Interviewer: The target is the CRISPR-associated protein Cse2 from Sphingomonas: MASKPLDRDAAAGTAPKDVMTSIAGQIAYLPAGHRAELRRIYLTGRHAADGIVIGLLHRAGVTMPGDAAAFHPWRLLVHAAALLSGTAGAHPHSRSKRLGTALHAIGLSENRLLRLTATRGDALDAQVIRAVRMLAQAGERTINLWTLFDLVGNDEAAAEEARLRIAQDYYAASARSDEGDERDQ

The starting design is an 88-residue minibinder: SNVDYKKYFTEDERKKLEEALKRNPKNQKQLLKIAQLMGEFMVLKEEGKDEKADYVLQATAFEIDEADELIPPQDVKSLFEALYRLAD

Folding the sequences together gives this model.
Amino acid sequence: MASKPLDRDAAAGTAPKDVMTSIAGQIAYLPAGHRAELRRIYLTGRHAADGIVIGLLHRAGVTMPGDAAAFHPWRLLVHAAALLSGTAGAHPHSRSKRLGTALHAIGLSENRLLRLTATRGDALDAQVIRAVRMLAQAGERTINLWTLFDLVGNDEAAAEEARLRIAQDYYAASARSDEGDERDQ
Amino acid sequence: SNVDYKKYFTEDERKKLEEALKRNPKNQKQLLKIAQLMGEFMVLKEEGKDEKADYVLQATAFEIDEADELIPPQDVKSLFEALYRLAD
Repeated sequence: MASKPLDRDAAAGTAPKDVMTSIAGQIAYLPAGHRAELRRIYLTGRHAADGIVIGLLHRAGVTMPGDAAAFHPWRLLVHAAALLSGTAGAHPHSRSKRLGTALHAIGLSENRLLRLTATRGDALDAQVIRAVRMLAQAGERTINLWTLFDLVGNDEAAAEEARLRIAQDYYAASARSDEGDERDQ
Repeated sequence: SNVDYKKYFTEDERKKLEEALKRNPKNQKQLLKIAQLMGEFMVLKEEGKDEKADYVLQATAFEIDEADELIPPQDVKSLFEALYRLAD
């Protein structure tokens, strides 16, 4: 299994370095050509970007994945982060930017939300990539990437928890929008 | 713009696009937009405008994703296969 960060929810100002913050920061400051290669991972028949992915993991202190199954969540996560970072090199990660809230904010339909949170197995990758492309096209450049990693990762309990969290945040955002409208009346 | 996107497609790809347009009369605008974006990608790639080409490539993939809910899976597959070939 890939190593976990030392403290993913660490208190501000005293925490060990968040691995995801390191990976996201590295992606944001990659040469434009390298970031473009990361955005193309699932659009070409080539895995030329795998060396870039491995380099990001190494510099972030992530234990190298032992096989293709362990590598897969990282490759997909890095691809998603590169899509969010875009050509401008936005920083794609913040623990405070909840994925479900962001999906609601860009107008993701309830049907698409339910499909994303219900899909398991090989079909999940396509649903995740589609959702991230929607975020990027709508200008949402920053999300909590740990939620995405858990969703596509090999820890089934973490993946189920991520599905629940995404849905809860989406519907909580819907409820807040309704309350705001009532107050303005 | 007036990009001649058909010149970048193989005969098989042009035939599949014509069949997709015929099969999906309510979504012809979307399909033609996707084809136009593929042509624009190739023009930018040929001009060496790599960052602009990459932006158009990602926009094309987004448009195919949007079409996936509207047209048969075989047509979506054909569009991605053409995009994969052009992006190679």

What does the site look like?

Designer: It is a mostly helical surface rich in arginines, including target R39, R40, R46, R112, R115, R130 and R133, with nonpolar patches at L43 and M134. The binder lays its third helix across it, with help from its fourth helix and C-terminal tail. Every structure and effect described here comes from a computational prediction, with nothing measured. Each design is compared with the parent, meaning the best design up to that point.

Interviewer: Does L57F undermine what the parent already does well?

Designer: Yes, it is predicted to undermine binding. Binder L57, in the third helix, rests against target R40 and L43. With phenylalanine there is no reliable bound pose, so I can only infer that the larger, rigid ring fits poorly in the space leucine occupies. Leucine stays.

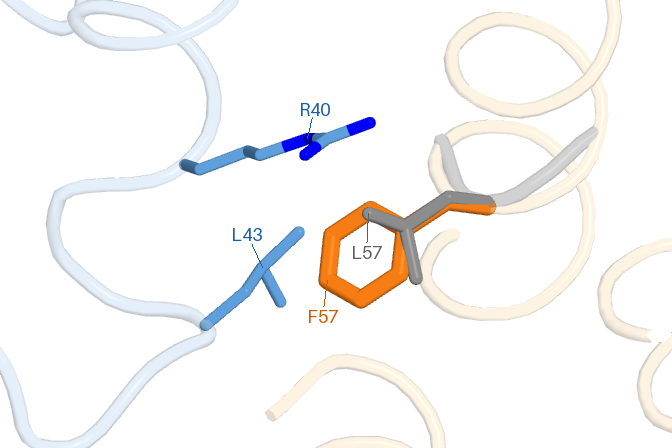
L57F is laid onto the parent's pose beside target R40 and L43, with the old side chain gray, the new one orange and target residues blue. In every panel, a dashed line is a polar contact in that particular model; a bond that most other predictions lack is treated as absent in the text.

Interviewer: Should I expect E69Y to boost binding?

Designer: No, expect about the same binding. Binder E69, also in the third helix, lies against target R112 and forms salt bridges with R112 and R115. Tyrosine gives up the charge but still leans on R112 and hydrogen-bonds to it, which may be an even trade. The parent keeps E69.

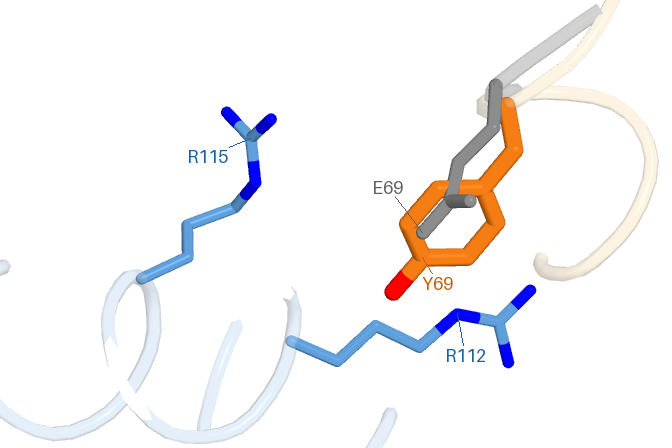
E69Y is shown with target R112 and R115.

Interviewer: True or false: with D54E, the binder no longer binds as well as the parent.

Designer: False; it is predicted to bind about as well. From the third helix, binder D54 makes salt bridges with target R39 and R40. Glutamate, one carbon longer, preserves them and adds packing against R39, while binder A61 loses touch with target L43. Either acid seems to serve, and D54 remains.

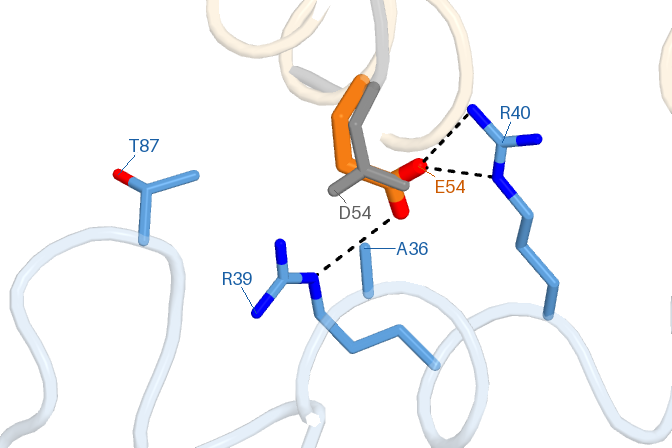
D54E is shown with target A36, R39, R40 and T87.

Interviewer: Assess whether E51W damages binding to the target.

Designer: It does; predicted binding suffers. Binder E51, in the third helix, only grazes target A32 and T87, and the tryptophan design cannot be placed with confidence. Such light contacts don't explain the loss, though replacing an acid with a bulky ring may be unhelpful near so positive a surface. The mutation is dropped.

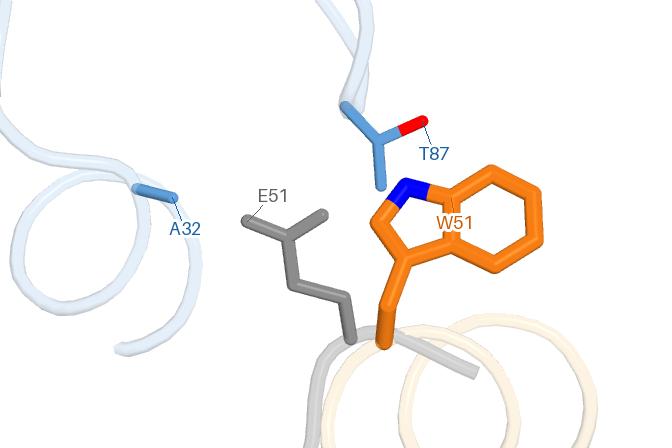
E51W is shown with target A32 and T87.

Interviewer: How does D65N change affinity for the target?

Designer: The prediction leaves it about unchanged. Binder D65, in the third helix, nestles against target R130 and R133 and forms salt bridges with them. Asparagine is neutral but similar in shape. It stays against R130, with a backbone hydrogen bond there, and also hydrogen-bonds to R133. Those bonds appear to make up for the missing charge. With no gain, D65 stays.

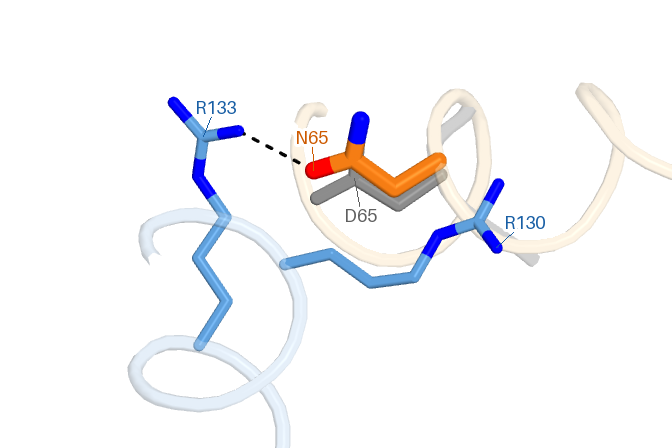
D65N is shown with target R130 and R133.

Interviewer: Does E69V undermine the parent's hold on the target?

Designer: Yes, the modelled hold is weaker. Valine cannot reproduce the salt bridges from binder E69 to target R112 and R115, and no trustworthy pose emerges. Unlike tyrosine, its side chain cannot hydrogen-bond, and its branching near the backbone suits helices poorly. Either could contribute, and valine is not kept.

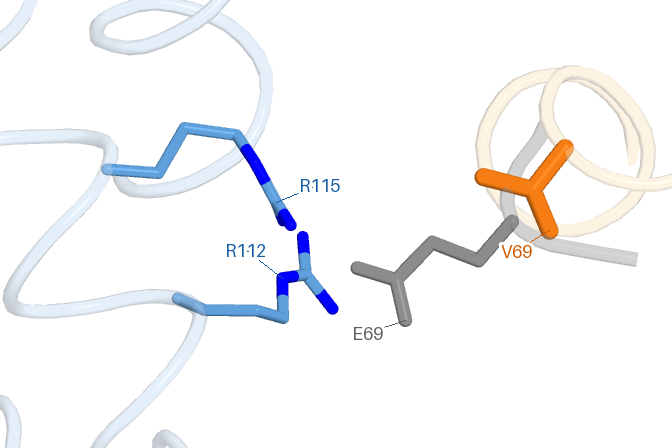
E69V is shown with target R112 and R115.

Interviewer: Should I expect a boost from E69Q?

Designer: No, expect no real change. Glutamine loses the salt bridges to target R112 and R115 and merely brushes R112, while binder Q58 comes away from target R39. As with tyrosine, a neutral side chain that can hydrogen-bond is tolerated, so lost charge alone probably doesn't account for the valine result. The parent is unchanged.

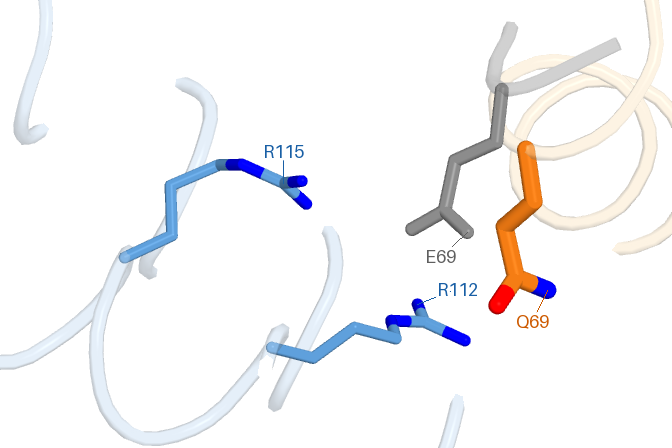
E69Q is shown with target R112 and R115.

Interviewer: True or false: D88E leaves the binder weaker than the parent.

Designer: False; computed binding holds level. Binder D88, the last residue of the tail, forms a salt bridge with target R46. Glutamate makes only glancing contact with target T44 and R46, and binder Q58 again loses its packing against target R39. A salt bridge at a chain end may contribute little, since ends tend to be mobile. D88 stays.

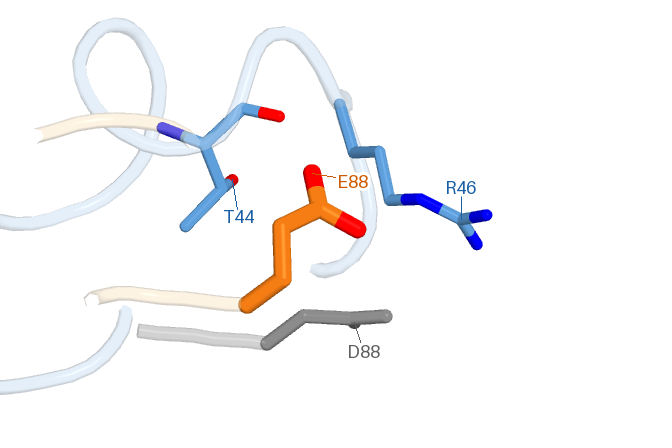
D88E is shown with target T44 and R46.

Interviewer: Assess whether D65A harms binding.

Designer: It does; binding is predicted to suffer. Alanine removes the carboxylate that binder D65 offers to target R130 and R133, and the resulting pose is too uncertain to read. Since asparagine is tolerated, I infer that this position needs a polar group able to engage those arginines, charged or not. The parent keeps its aspartate.

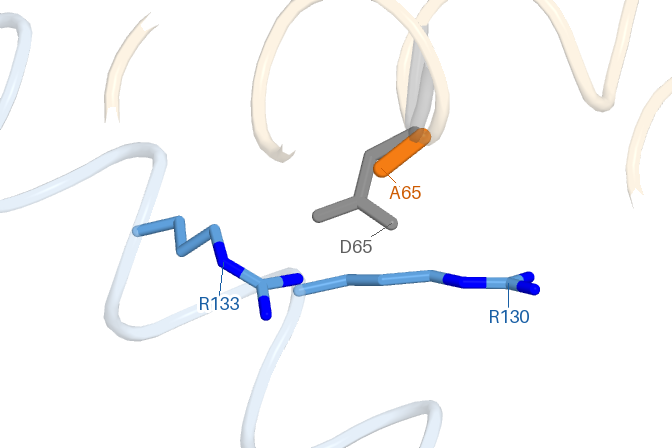
D65A is laid onto the parent's pose beside target R130 and R133.

Interviewer: How does Y84G change affinity?

Designer: It raises predicted affinity by a large margin. Binder Y84, in the fourth helix, presses against target L43. Glycine only skims target L43 and T44, and binder A61 also loses its contact with L43. The contacts alone don't explain the gain. Perhaps the bulky ring keeps the rest of the binder from seating well, and removing it outweighs glycine's usual cost in a helix. This design becomes the parent.

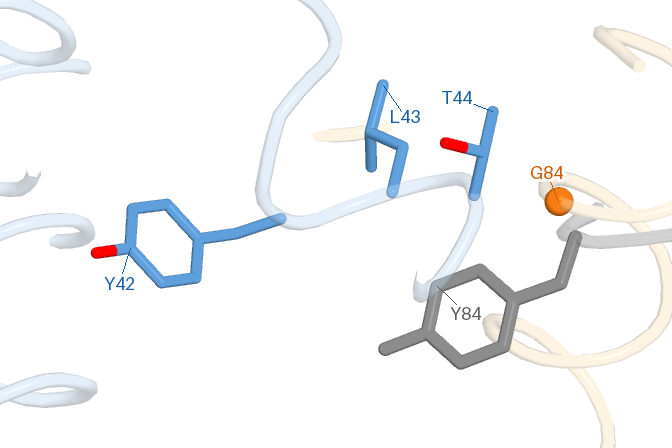
Y84G is shown with target Y42, L43 and T44.

Interviewer: Does A59K undermine what this new parent does well?

Designer: No, it builds on it, with better predicted binding. Binder position 59, in the third helix, hardly reaches target Q137 as either alanine or lysine. The differences lie elsewhere. Relative to the G84 parent, binder D65 trades a backbone hydrogen bond to target R130 for a salt bridge, binder E69 loses a salt bridge to R130, and binder D88 gains packing against target R46. The benefit may be indirect, and its cause is unclear. K59 joins G84 in the parent.

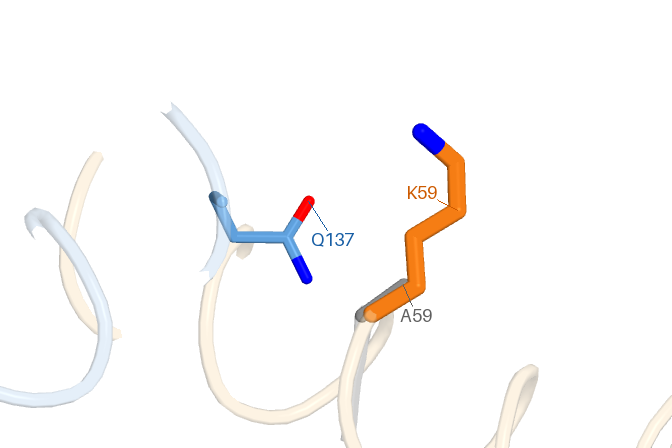
A59K is shown with target Q137.

Interviewer: Should I expect A87N to strengthen binding?

Designer: No, expect a steep decline. Binder A87, in the fourth helix, makes a backbone hydrogen bond to target R40. Asparagine also hydrogen-bonds to R40 and adds contact with target T44, which looks harmless. One possibility is that a larger side chain disturbs the close backbone approach that alanine allows. A87 stays.

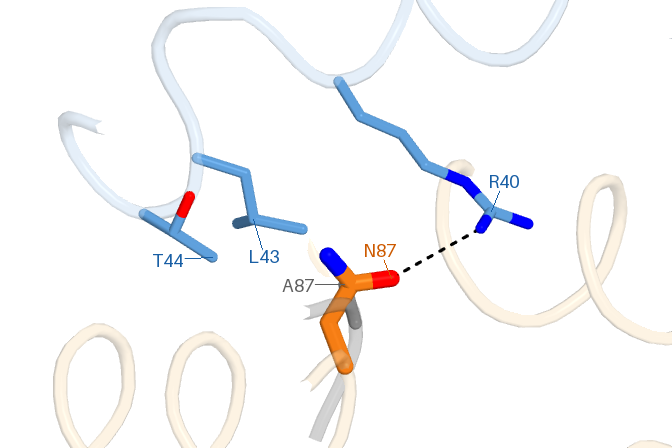
A87N is shown with target R40, L43 and T44.

Interviewer: True or false: with A87D, the binder falls short of the parent.

Designer: True, it is predicted to bind less well. In place of alanine's backbone hydrogen bond, aspartate forms a salt bridge with target R40 and sits against L43 and T44, while binder D88 loses its packing on target R46. The loss is milder than with the similarly sized asparagine, so the charge may repay part of the cost of extra bulk. Alanine is retained.

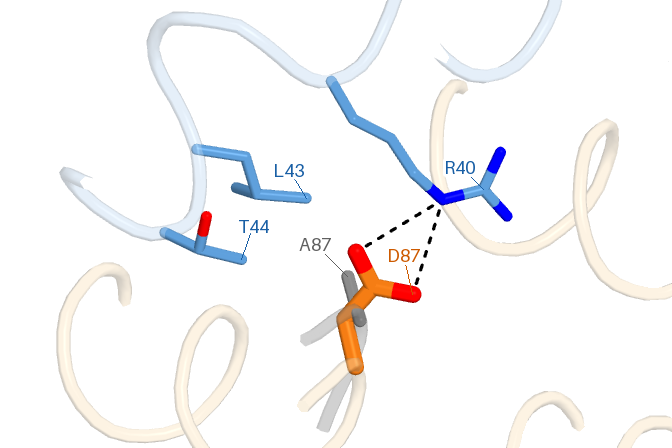
A87D is shown with target R40, L43 and T44.

Interviewer: Assess whether F62Q damages binding.

Designer: It does; modelled binding suffers badly. Binder F62, in the third helix, lays its ring against target M134 and Q137. Glutamine touches target R133 and Q137 but no longer M134. Aromatic rings pair well with methionine, so the likely cost is the loss of nonpolar packing within a largely charged site. F62 stays.

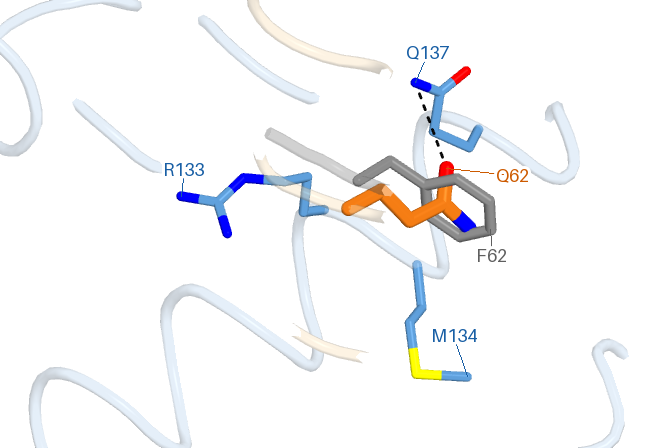
F62Q is shown with target R133, M134 and Q137.

Interviewer: What does D54W do to affinity?

Designer: It lowers predicted affinity sharply. In this parent, binder D54 tucks against target A36 and pairs with R39 and R40. The tryptophan design yields no dependable pose. Glutamate is tolerated here in the starting design, which suggests that the trouble is lost charge, much greater bulk, or both. The mutation is set aside.

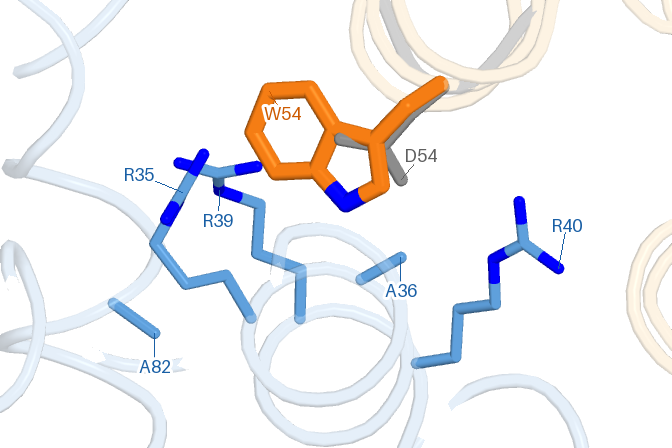
D54W is laid onto the parent's pose beside target R35, A36, R39, R40 and A82.

Interviewer: Does E69D undermine the parent's binding?

Designer: No, it is predicted to improve on it. Binder E69 lies along target R112 and forms salt bridges with R112 and R115. Aspartate gives up that packing, keeps the bridges and adds another to target R130. Binder D65 meanwhile exchanges its salt bridge with R130 for a backbone hydrogen bond. Tyrosine and glutamine suggest that glutamate's charge adds little in the starting design, and the shorter acid may place its charge more usefully among the arginines. D69 is carried forward.

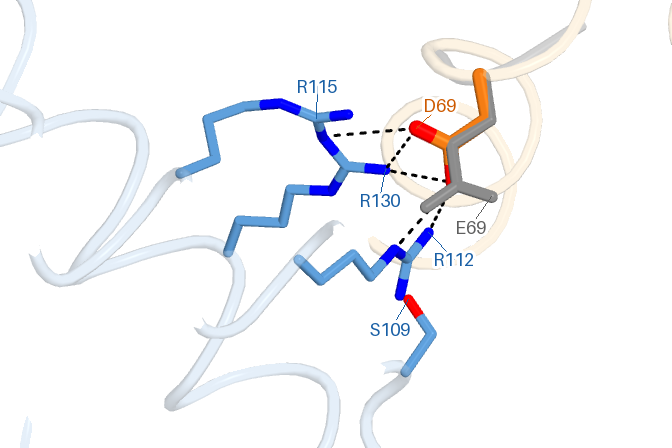
E69D is shown with target S109, R112, R115 and R130.

Interviewer: Which design is best overall?

Designer: The one combining A59K, E69D and Y84G. It is predicted to bind far better than the start, and its interface is modelled with confidence. Its sequence is: SNVDYKKYFTEDERKKLEEALKRNPKNQKQLLKIAQLMGEFMVLKEEGKDEKADYVLQKTAFEIDEADDLIPPQDVKSLFEALGRLAD

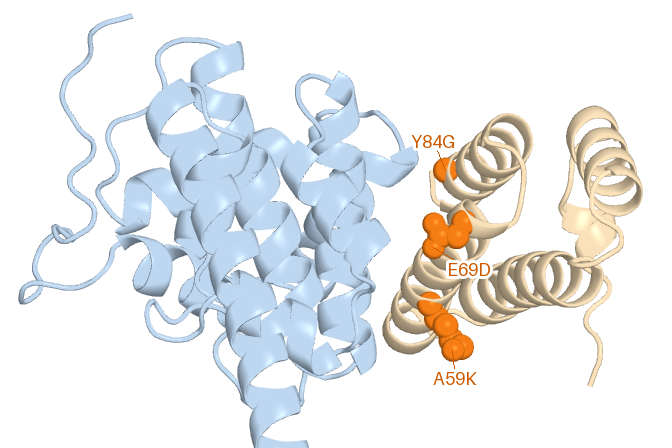
The whole final complex is shown with the target pale blue, the binder pale orange and the changes A59K, E69D and Y84G as orange spheres.

Interviewer: What does this target want from a binder?

Designer: The predictions favor a helix that presents acids to the target's arginines. Binder D54 meets target R39 and R40, binder D65 and D68 gather around target R130 and R133, binder E66 meets target R112, and binder D69 reaches target R112, R115 and R130. Either acid serves at binder position 54, and aspartate or asparagine at 65. Aspartate is favored at 69, although glutamine and tyrosine match glutamate there. The tail's salt bridge to target R46 seems less important.

They also favor well-fitted nonpolar side chains among those charges, with binder L57 against target R40 and L43, and binder F62 against target M134. Binder F80 rests on target L43 and R133, but like binder E66 and D68 it is never varied, so its role is inferred from contacts alone. Near target L43 and T44, small residues fare best, with glycine at binder position 84 and alanine at 87. Lysine is preferred to alanine at 59, for no clear reason.

On the binder, the predictions argue against tryptophan at 51 or 54, phenylalanine at 57, glutamine at 62, alanine at 65, valine at 69, and added bulk at 84 or 87, even when that bulk makes new contacts.